Designing a small binder for a STAS domain-containing protein

An exposed strand edge beside a greasy helix poses a double problem: backbone groups need hydrogen-bond partners in exact positions, while nonpolar side chains need cover. The target here, a STAS domain-containing protein from Propionibacteriales, offers such a site. All structures are computed, and every verdict on binding comes from a prediction about the interface, not a measurement.

Target sequence: MSEQDRRLWHVTLTVAGDTVEPMLLRGALSRLREERPFIDTVEFTQNSAELQFWDEGAAMLDVASLALRLWSEHRESAGLPNWETVGLEVVEKSVRDTRGGVRSDQLTAPAPHPFHL

Starting binder, 72 residues: NEEDEQFEKLLILAIEFLRQQIFRGLKDGDATIIMERKGDRLHIWIFTDDFVIEIEIEFNPGYLRIEIRERQ

Backbone model:
């Protein structure tokens, strides 16, 4: 009976870079979600994207390390633009619940009309 | 101590990330890096000829936040 102490983490990954055509970006993000079905929420603009998902793991820094590589690891296969990570938040569920679930300001504000995937 | 070791691992992660994501295209020898630790926060400034990259990391039990900003 191995320990089942699986900690649950909420991850928000924000990437940004040069402007790209929104239809091409939507296609790339759709392919990314097909490759990584655990991705819950995807919002984007012409020059930014915010991905949210839950991840299970024993260590916060392992979850963070994998999240930081998500964009670059799928760049070729999904056809993602060569954007950079500009924000990451990893929050254990228990801590998130204590904070009331309302997120503070993000590193980059989305455009007035973000697209949803 | 334990806290210092955990912080060192976080710093290593941040530096690896920086090398992979931010330093593409930077010229050799043109950057000055300043790091400042203040409690549970680590601030990193990277000064180049053209811009400044700021990295802010907040690290607490059950909570990690990394923000990256570029300024002229």
């Amino acid at each position: 009976m191995s320990e089942q102490d699986r900690r649950l983490w909420h991850v928000t990954l924000t990437v940004a870079g040069d402007t790209v055509e929104p239809m091409l970006l939507r296609g790339a993000l759709s392919r990314l979600r097909e490759e990584r079905p655990f991705i819950d929420t995807v919002e984007f603009t012409q020059n930014s994207a915010e991905l949210q998902f839950w991840d299970e793991g024993a260590a916060m820094l392992d979850v963070a390390s994998l999240a930081l590589r998500l964009w670059s690891e799928h760049r070729e296969s999904a056809g993602l633009p060569n954007w950079e990570t500009v924000g990451l938040e990893v929050v254990e569920k228990s801590v998130r619940d204590t904070r009331g679930g309302v997120r503070s300001d993000q590193l980059t504000a989305p455009a007035p009309h973000p697209f949803h995937l | 101590n334990e806290e210092d070791e955990q912080f060192e691992k976080l710093l290593i992660l941040a530096i690896e990330f920086l090398r992979q994501q931010i330093f593409r295209g930077l010229k050799d020898g043109d950057a000055t890096i300043i790091m400042e630790r203040k409690g549970d926060r680590l601030h990193i400034w990277i000064f180049t000829d053209d811009f400044v990259i700021e990295i802010e990391i907040e690290f607490n039990p059950g909570y990690l936040r990394i923000e990256i900003r570029e300024r002229q």

Initially, the binder's fourth strand pairs through Gly62, Leu64, Ile66 and Ile68 with the target's edge from Glu92 to Val86. The binder's first helix lays Leu13 and Phe17 against the target's helical Leu68. Each round alters the current lead, at first this starting design.

Round 1. What follows from Glu67→Asn + Ile68→Val in the binder's fourth strand?

Prediction: The modelled interaction stays about the same, and neither substitution is kept. Valine, also a branched strand former, preserves the backbone bond and side-chain contact with target Val86. Asn67 only grazes target Leu107, which glutamate rested against.

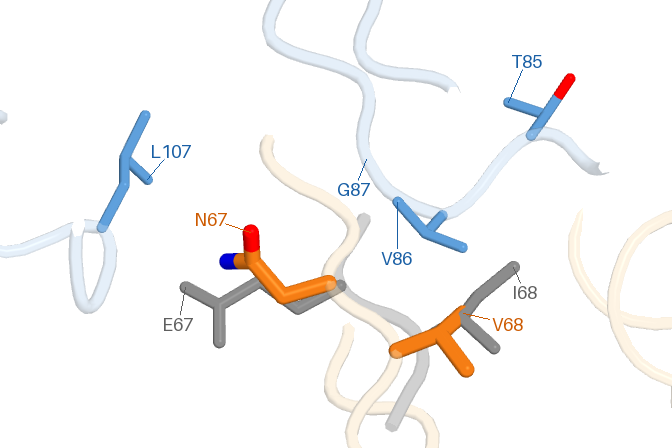
Ile68→Val and Glu67→Asn near target Val86 and Leu107, with old side chains gray, new ones orange and target residues blue. Here and below, any dashes link polar atoms that lie close in one sampled model; the discussion ignores those that don't recur across predictions.

Round 2. How does the binder fare with Phe17→Val + Asn60→Arg + Ile68→Val?

Prediction: Modelled binding gets stronger, and this becomes the current lead. Val17 keeps phenylalanine's contact with target Leu68 but gives up Thr85. Binder Glu16 now meets that leucine and Gln20 hydrogen-bonds to its backbone, so the smaller residue may let the helix settle differently. Binder Arg60, like asparagine, hardly reaches target Met60, and Val68 keeps its strand pairing. No substitution can take sole credit.

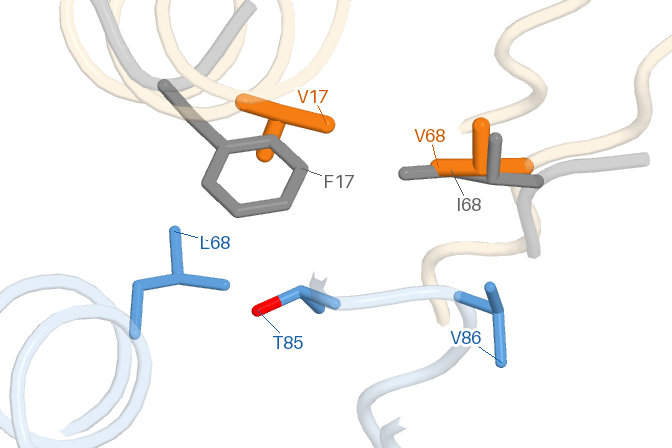
Ile68→Val and Phe17→Val with target Leu68, Thr85 and Val86.

Round 3. What happens with Tyr63→Gln + Leu64→Arg + Ile66→Ser?

Prediction: A large predicted loss, with no reliable placement of the binder. In the lead, Tyr63 lies across target Glu89 and Val91, Leu64 against Met60, Leu61 and Val90, and Ile66 against Leu88. Polar or charged replacements probably cover this largely greasy surface poorly.

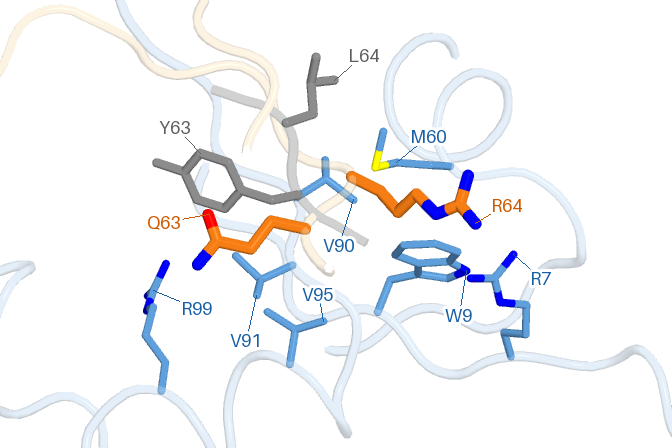
Leu64→Arg and Tyr63→Gln overlaid on the lead's pose, near target Met60, Val90 and Val91.

Round 4. What is the effect of Lys9→His + Leu13→Tyr + Leu64→Tyr?

Prediction: The modelled interaction gets much weaker. His9 still touches target Leu61. Tyr13 hydrogen-bonds to that residue's backbone but abandons leucine's contacts with target Ala64 and Leu68, while Tyr64 keeps its strand pairing and reaches target Ala64 and Leu88. Binder Glu16 and Gln20 lose their contacts with target Leu68, suggesting that the bulky rings displace the binder's helix.

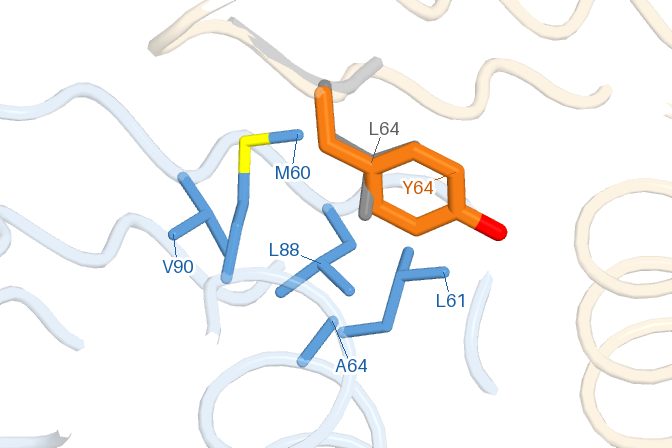
Leu64→Tyr among target Met60, Leu61, Ala64, Leu88 and Val90.

Round 5. What comes of Lys9→Arg + Arg65→Lys?

Prediction: Predicted binding is essentially unchanged, so the lead stands. Both swaps preserve positive charge. Arg9 stays against target Leu61 and adds a salt bridge to Asp62, while binder position 65 remains marginal to the interface. The bridge may be offset by Gln20 losing its bond to target Leu68.

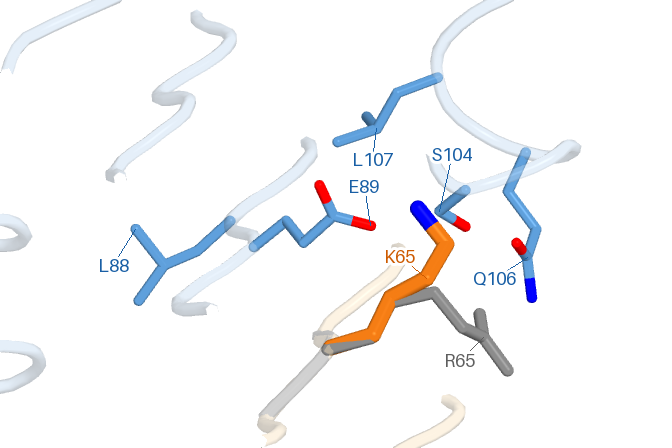
Arg65→Lys near target Leu88, Glu89, Gln106 and Leu107.

Round 6. Where does Val17→His + Gly25→Gln leave the design?

Prediction: A large predicted gain makes this the current lead. His17 touches target Leu68 as valine did, and position 25 has no lasting target contact before or after. The notable change is binder Leu18, which now nestles against target Leu68, Thr85 and Val86, while Glu16 and Gln20 release Leu68. Glutamine favors a helix more than glycine does, so it may help organize this segment, though histidine could also be responsible.

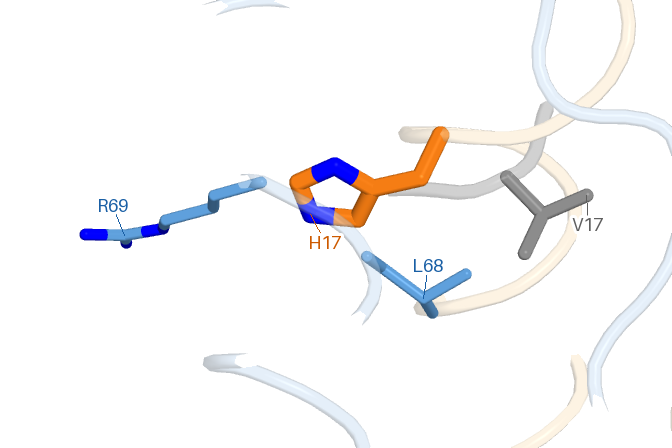
Val17→His beside target Leu68 and Arg69.

Round 7. What does Leu18→Ala + Gln21→Ile + Ile44→Val do?

Prediction: The set is predicted to weaken binding sharply. Ala18 loses leucine's hold on the target, and Ile21 lacks glutamine's backbone bond to target Glu84. Binder Arg19 and Gln20 also lose their bonds to target Thr85 and Glu84; position 44 stays off the interface. Alanine is plausibly too short to anchor the loop.

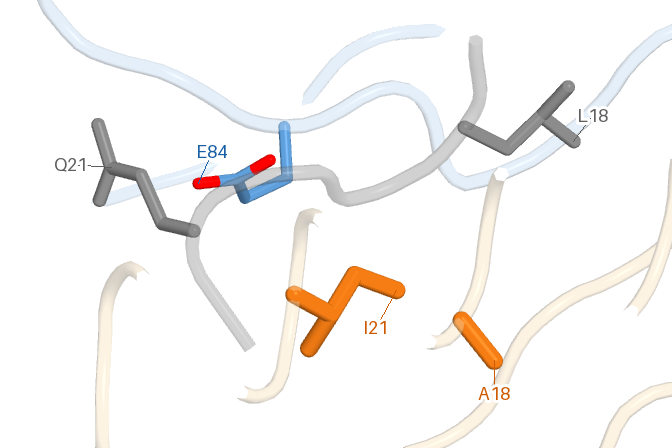
Leu18→Ala and Gln21→Ile near target Glu84, with the lead overlaid on the variant's pose.

Round 8. And what of Leu18→Tyr + Arg19→Gln?

Prediction: Modelled binding is far weaker. Tyr18 hydrogen-bonds to the backbone of target Thr85 but loses leucine's snug fit. Gln19 retains neither arginine's backbone pairing with Thr85 nor its contact with Val86, and the binder's bonds to Glu84 vanish. The larger, more polar ring may not fit leucine's niche, although either substitution could unseat the loop.

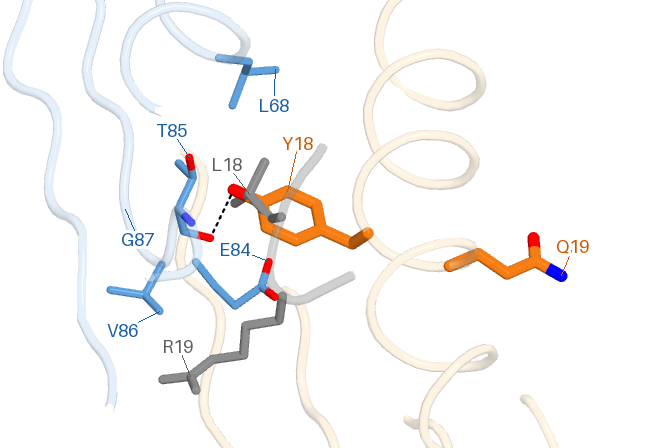
Leu18→Tyr and Arg19→Gln with target Leu68, Glu84, Thr85 and Val86.

Round 9. How does the design respond to Gln6→Val + Gly62→Met?

Prediction: The predicted loss is large, and the binder's position becomes uncertain. In the lead, Gln6 only brushes target Leu61, while Gly62 pairs with the backbone of target Glu92. Valine is a poor helix former and methionine might disturb the loop, but the contacts do not identify a cause.

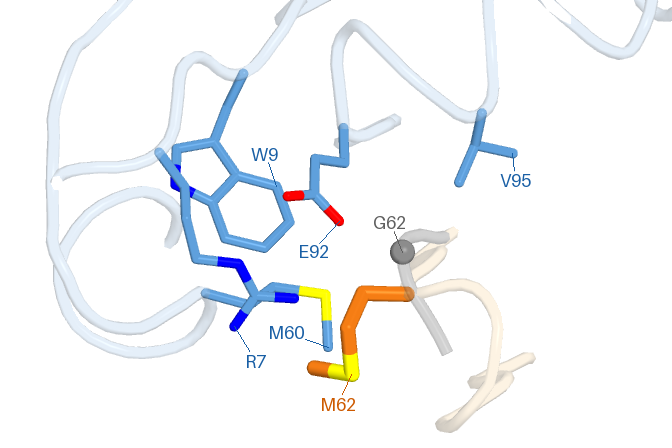
Gly62→Met near target Trp9, Glu92 and Val95.

Round 10. What results from Gln21→Val + Leu26→Thr + Ile44→Val?

Prediction: The modelled interaction gets weaker. Val21 keeps both the backbone bond and the side-chain contact with target Glu84, and the other positions stay away from the target. Contacts do not explain the drop; valine and threonine may destabilize the binder's second helix.

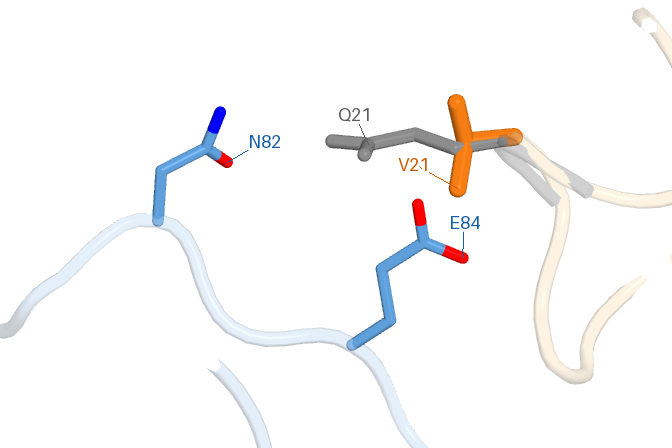
Gln21→Val beside target Asn82 and Glu84.

Round 11. How does Gly62→Arg + Tyr63→Phe compare with the lead?

Prediction: There is no clear predicted gain or loss, and neither is adopted. Arg62 keeps the backbone bond to target Glu92 and adds contacts with Trp9 and Val95, but approaches the like-charged Arg7. Phe63 still covers target Glu89 and Val91, without tyrosine's hydrogen bond to Glu89. Neither the glycine nor the hydroxyl appears indispensable, though gains and losses may cancel.

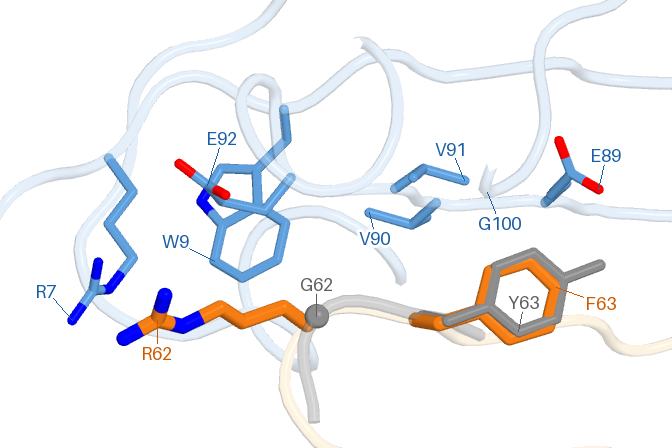
Gly62→Arg and Tyr63→Phe near target Arg7, Trp9, Glu89, Val91 and Glu92.

Round 12. What follows from Arg19→Leu + Gly62→Ile + Leu64→Phe?

Prediction: Modelled binding becomes much weaker, with no dependable arrangement of the complex. The original residues pair with the target backbone at Thr85, Glu92 and Val90, respectively. Phenylalanine may crowd the space by target Met60, as tyrosine might have, but any of these substitutions could contribute.

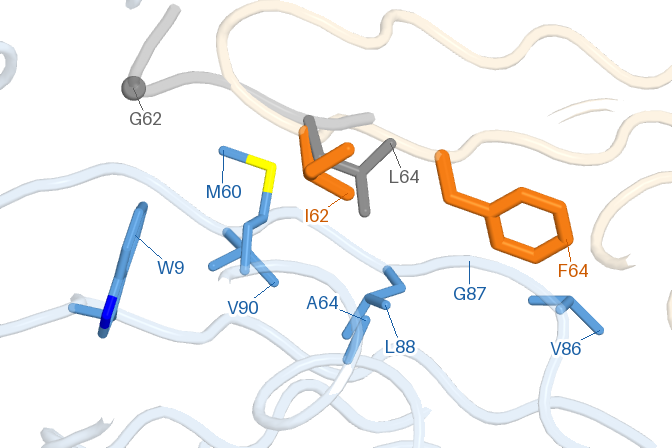
Leu64→Phe and Gly62→Ile overlaid on the lead's pose, near target Trp9, Met60 and Val90.

Round 13. What is the outcome of Leu10→Ile + Phe59→Met + Glu67→Lys?

Prediction: Modelled binding holds roughly steady, and the lead is retained. Ile10 and Met59 preserve nonpolar contacts with target Leu61 and Met60, respectively. Lys67, like glutamate, only skims target Val86 and Gly87, which may explain why reversing its charge is tolerated.

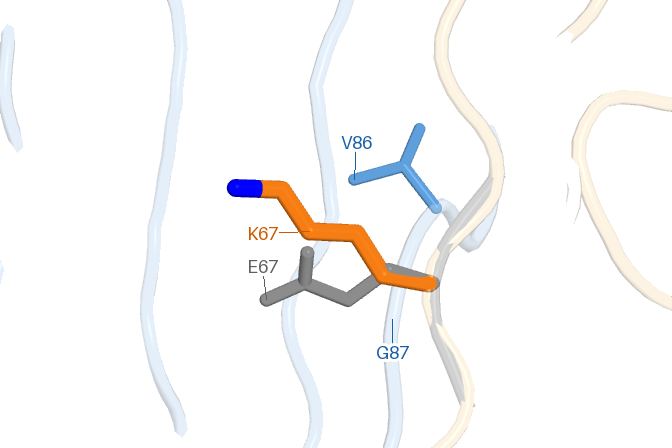
Glu67→Lys beside target Val86 and Gly87.

Round 14. What happens with Phe23→Ala + Leu26→Thr in the binder's second helix?

Prediction: A large predicted loss. Neither position holds the target before or after, yet binder Leu18 loses target Leu68, Thr85 and Val86. The original hydrophobic side chains probably support the fold that presents the loop. New strand contacts with target Leu88 and Val86 do not compensate.

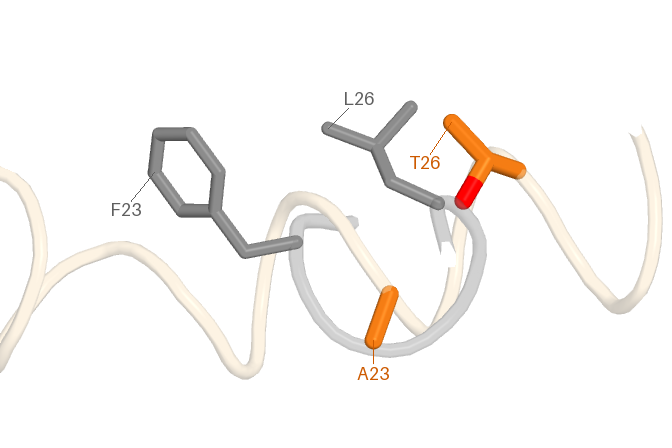
Phe23→Ala and Leu26→Thr, with the lead overlaid on the variant's pose.

Round 15. How does Gln21→Arg + Val68→Thr fare?

Prediction: The pair is predicted to weaken binding. Arg21 keeps glutamine's contacts with target Glu84 but forms no salt bridge. Thr68 keeps its strand pairing and adds a hydrogen bond to the backbone of target Val86, while binder Leu18 loses Gly87. Burying a hydroxyl may cost more than the bond repays, but the contacts leave the cause open.

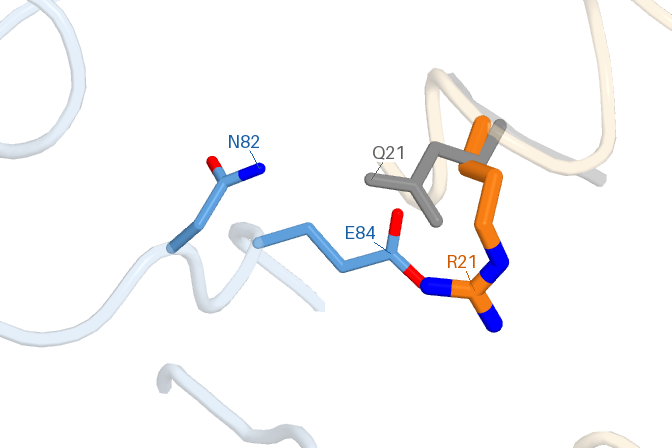
Gln21→Arg beside target Asn82 and Glu84.

Round 16. What comes of Leu18→Val + Arg65→His?

Prediction: The modelled interaction gets far weaker. His65 remains as peripheral as arginine, but Val18 loses leucine's target contacts, and binder Arg19 and Gln20 lose their backbone bonds to the target. Together with the alanine and tyrosine variants, this suggests that leucine's length and shape matter beyond simple greasiness.

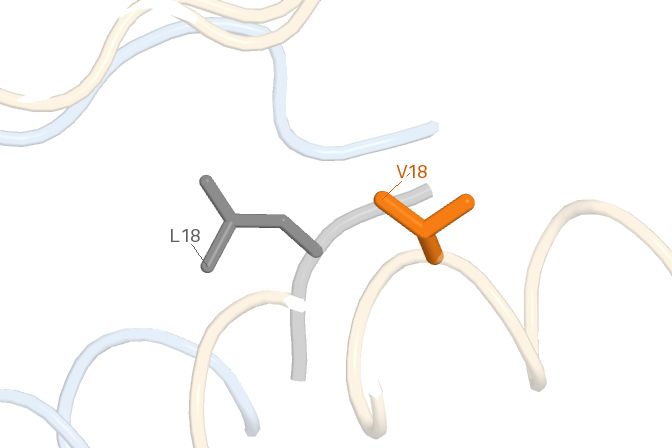
Leu18→Val, with the lead overlaid on the variant's pose.

Round 17. What is the effect of Arg19→Leu + Ile46→Val?

Prediction: The predicted loss is large. Leu19 gives up arginine's pairing with target Thr85 and contact with Val86, and neighboring Leu18 comes away from target Leu68. Position 46 is off the interface in both designs. Although arginine bonds through its backbone, its side chain may help set the loop's shape; altered packing within the binder is also possible.

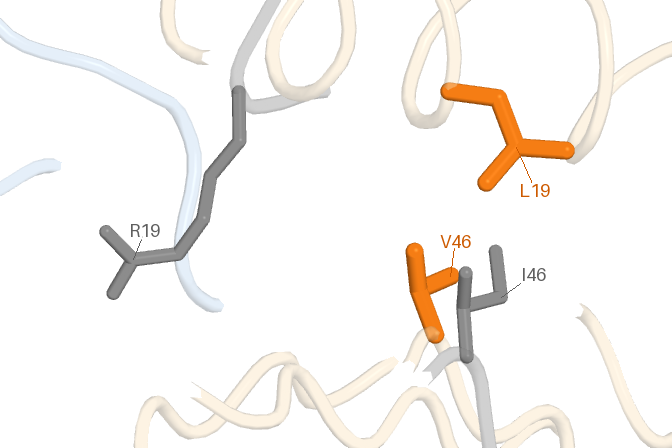
Arg19→Leu and Ile46→Val, with the lead overlaid on the variant's pose.

The best design overall comes from round 6 and is predicted to bind much more strongly than the start. It carries Phe17→His + Gly25→Gln + Asn60→Arg + Ile68→Val.

Final sequence: NEEDEQFEKLLILAIEHLRQQIFRQLKDGDATIIMERKGDRLHIWIFTDDFVIEIEIEFRPGYLRIEVRERQ

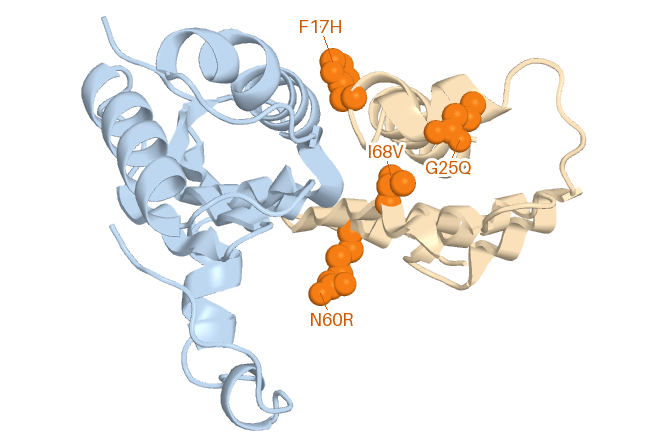
The final complex, with the target pale blue, the binder pale orange and side chains that differ from the start as orange spheres.

The predictions favor a binder that pairs with the target's strand edge through positions 62, 64, 66 and 68 while covering the adjacent helix. Leucines suit binder positions 13 and 64, an aromatic ring suits 63, and branched nonpolar residues suit 66 and 68. Positions 10 and 59 accept similar hydrophobic alternatives, and 67 tolerates either charge.

They also favor His17 and Gln25 together, with Leu18 seated against target Leu68, Thr85 and Val86, Arg19 pairing with Thr85, and the backbones of Gln20 and Gln21 bonding to Glu84. Although substitutions always came in groups, the computed patterns argue against replacing binder Leu18 or Arg19, placing rings at 64, making the strand's greasy contacts polar, or trimming Phe23 and Leu26, which seem to support the interface from behind.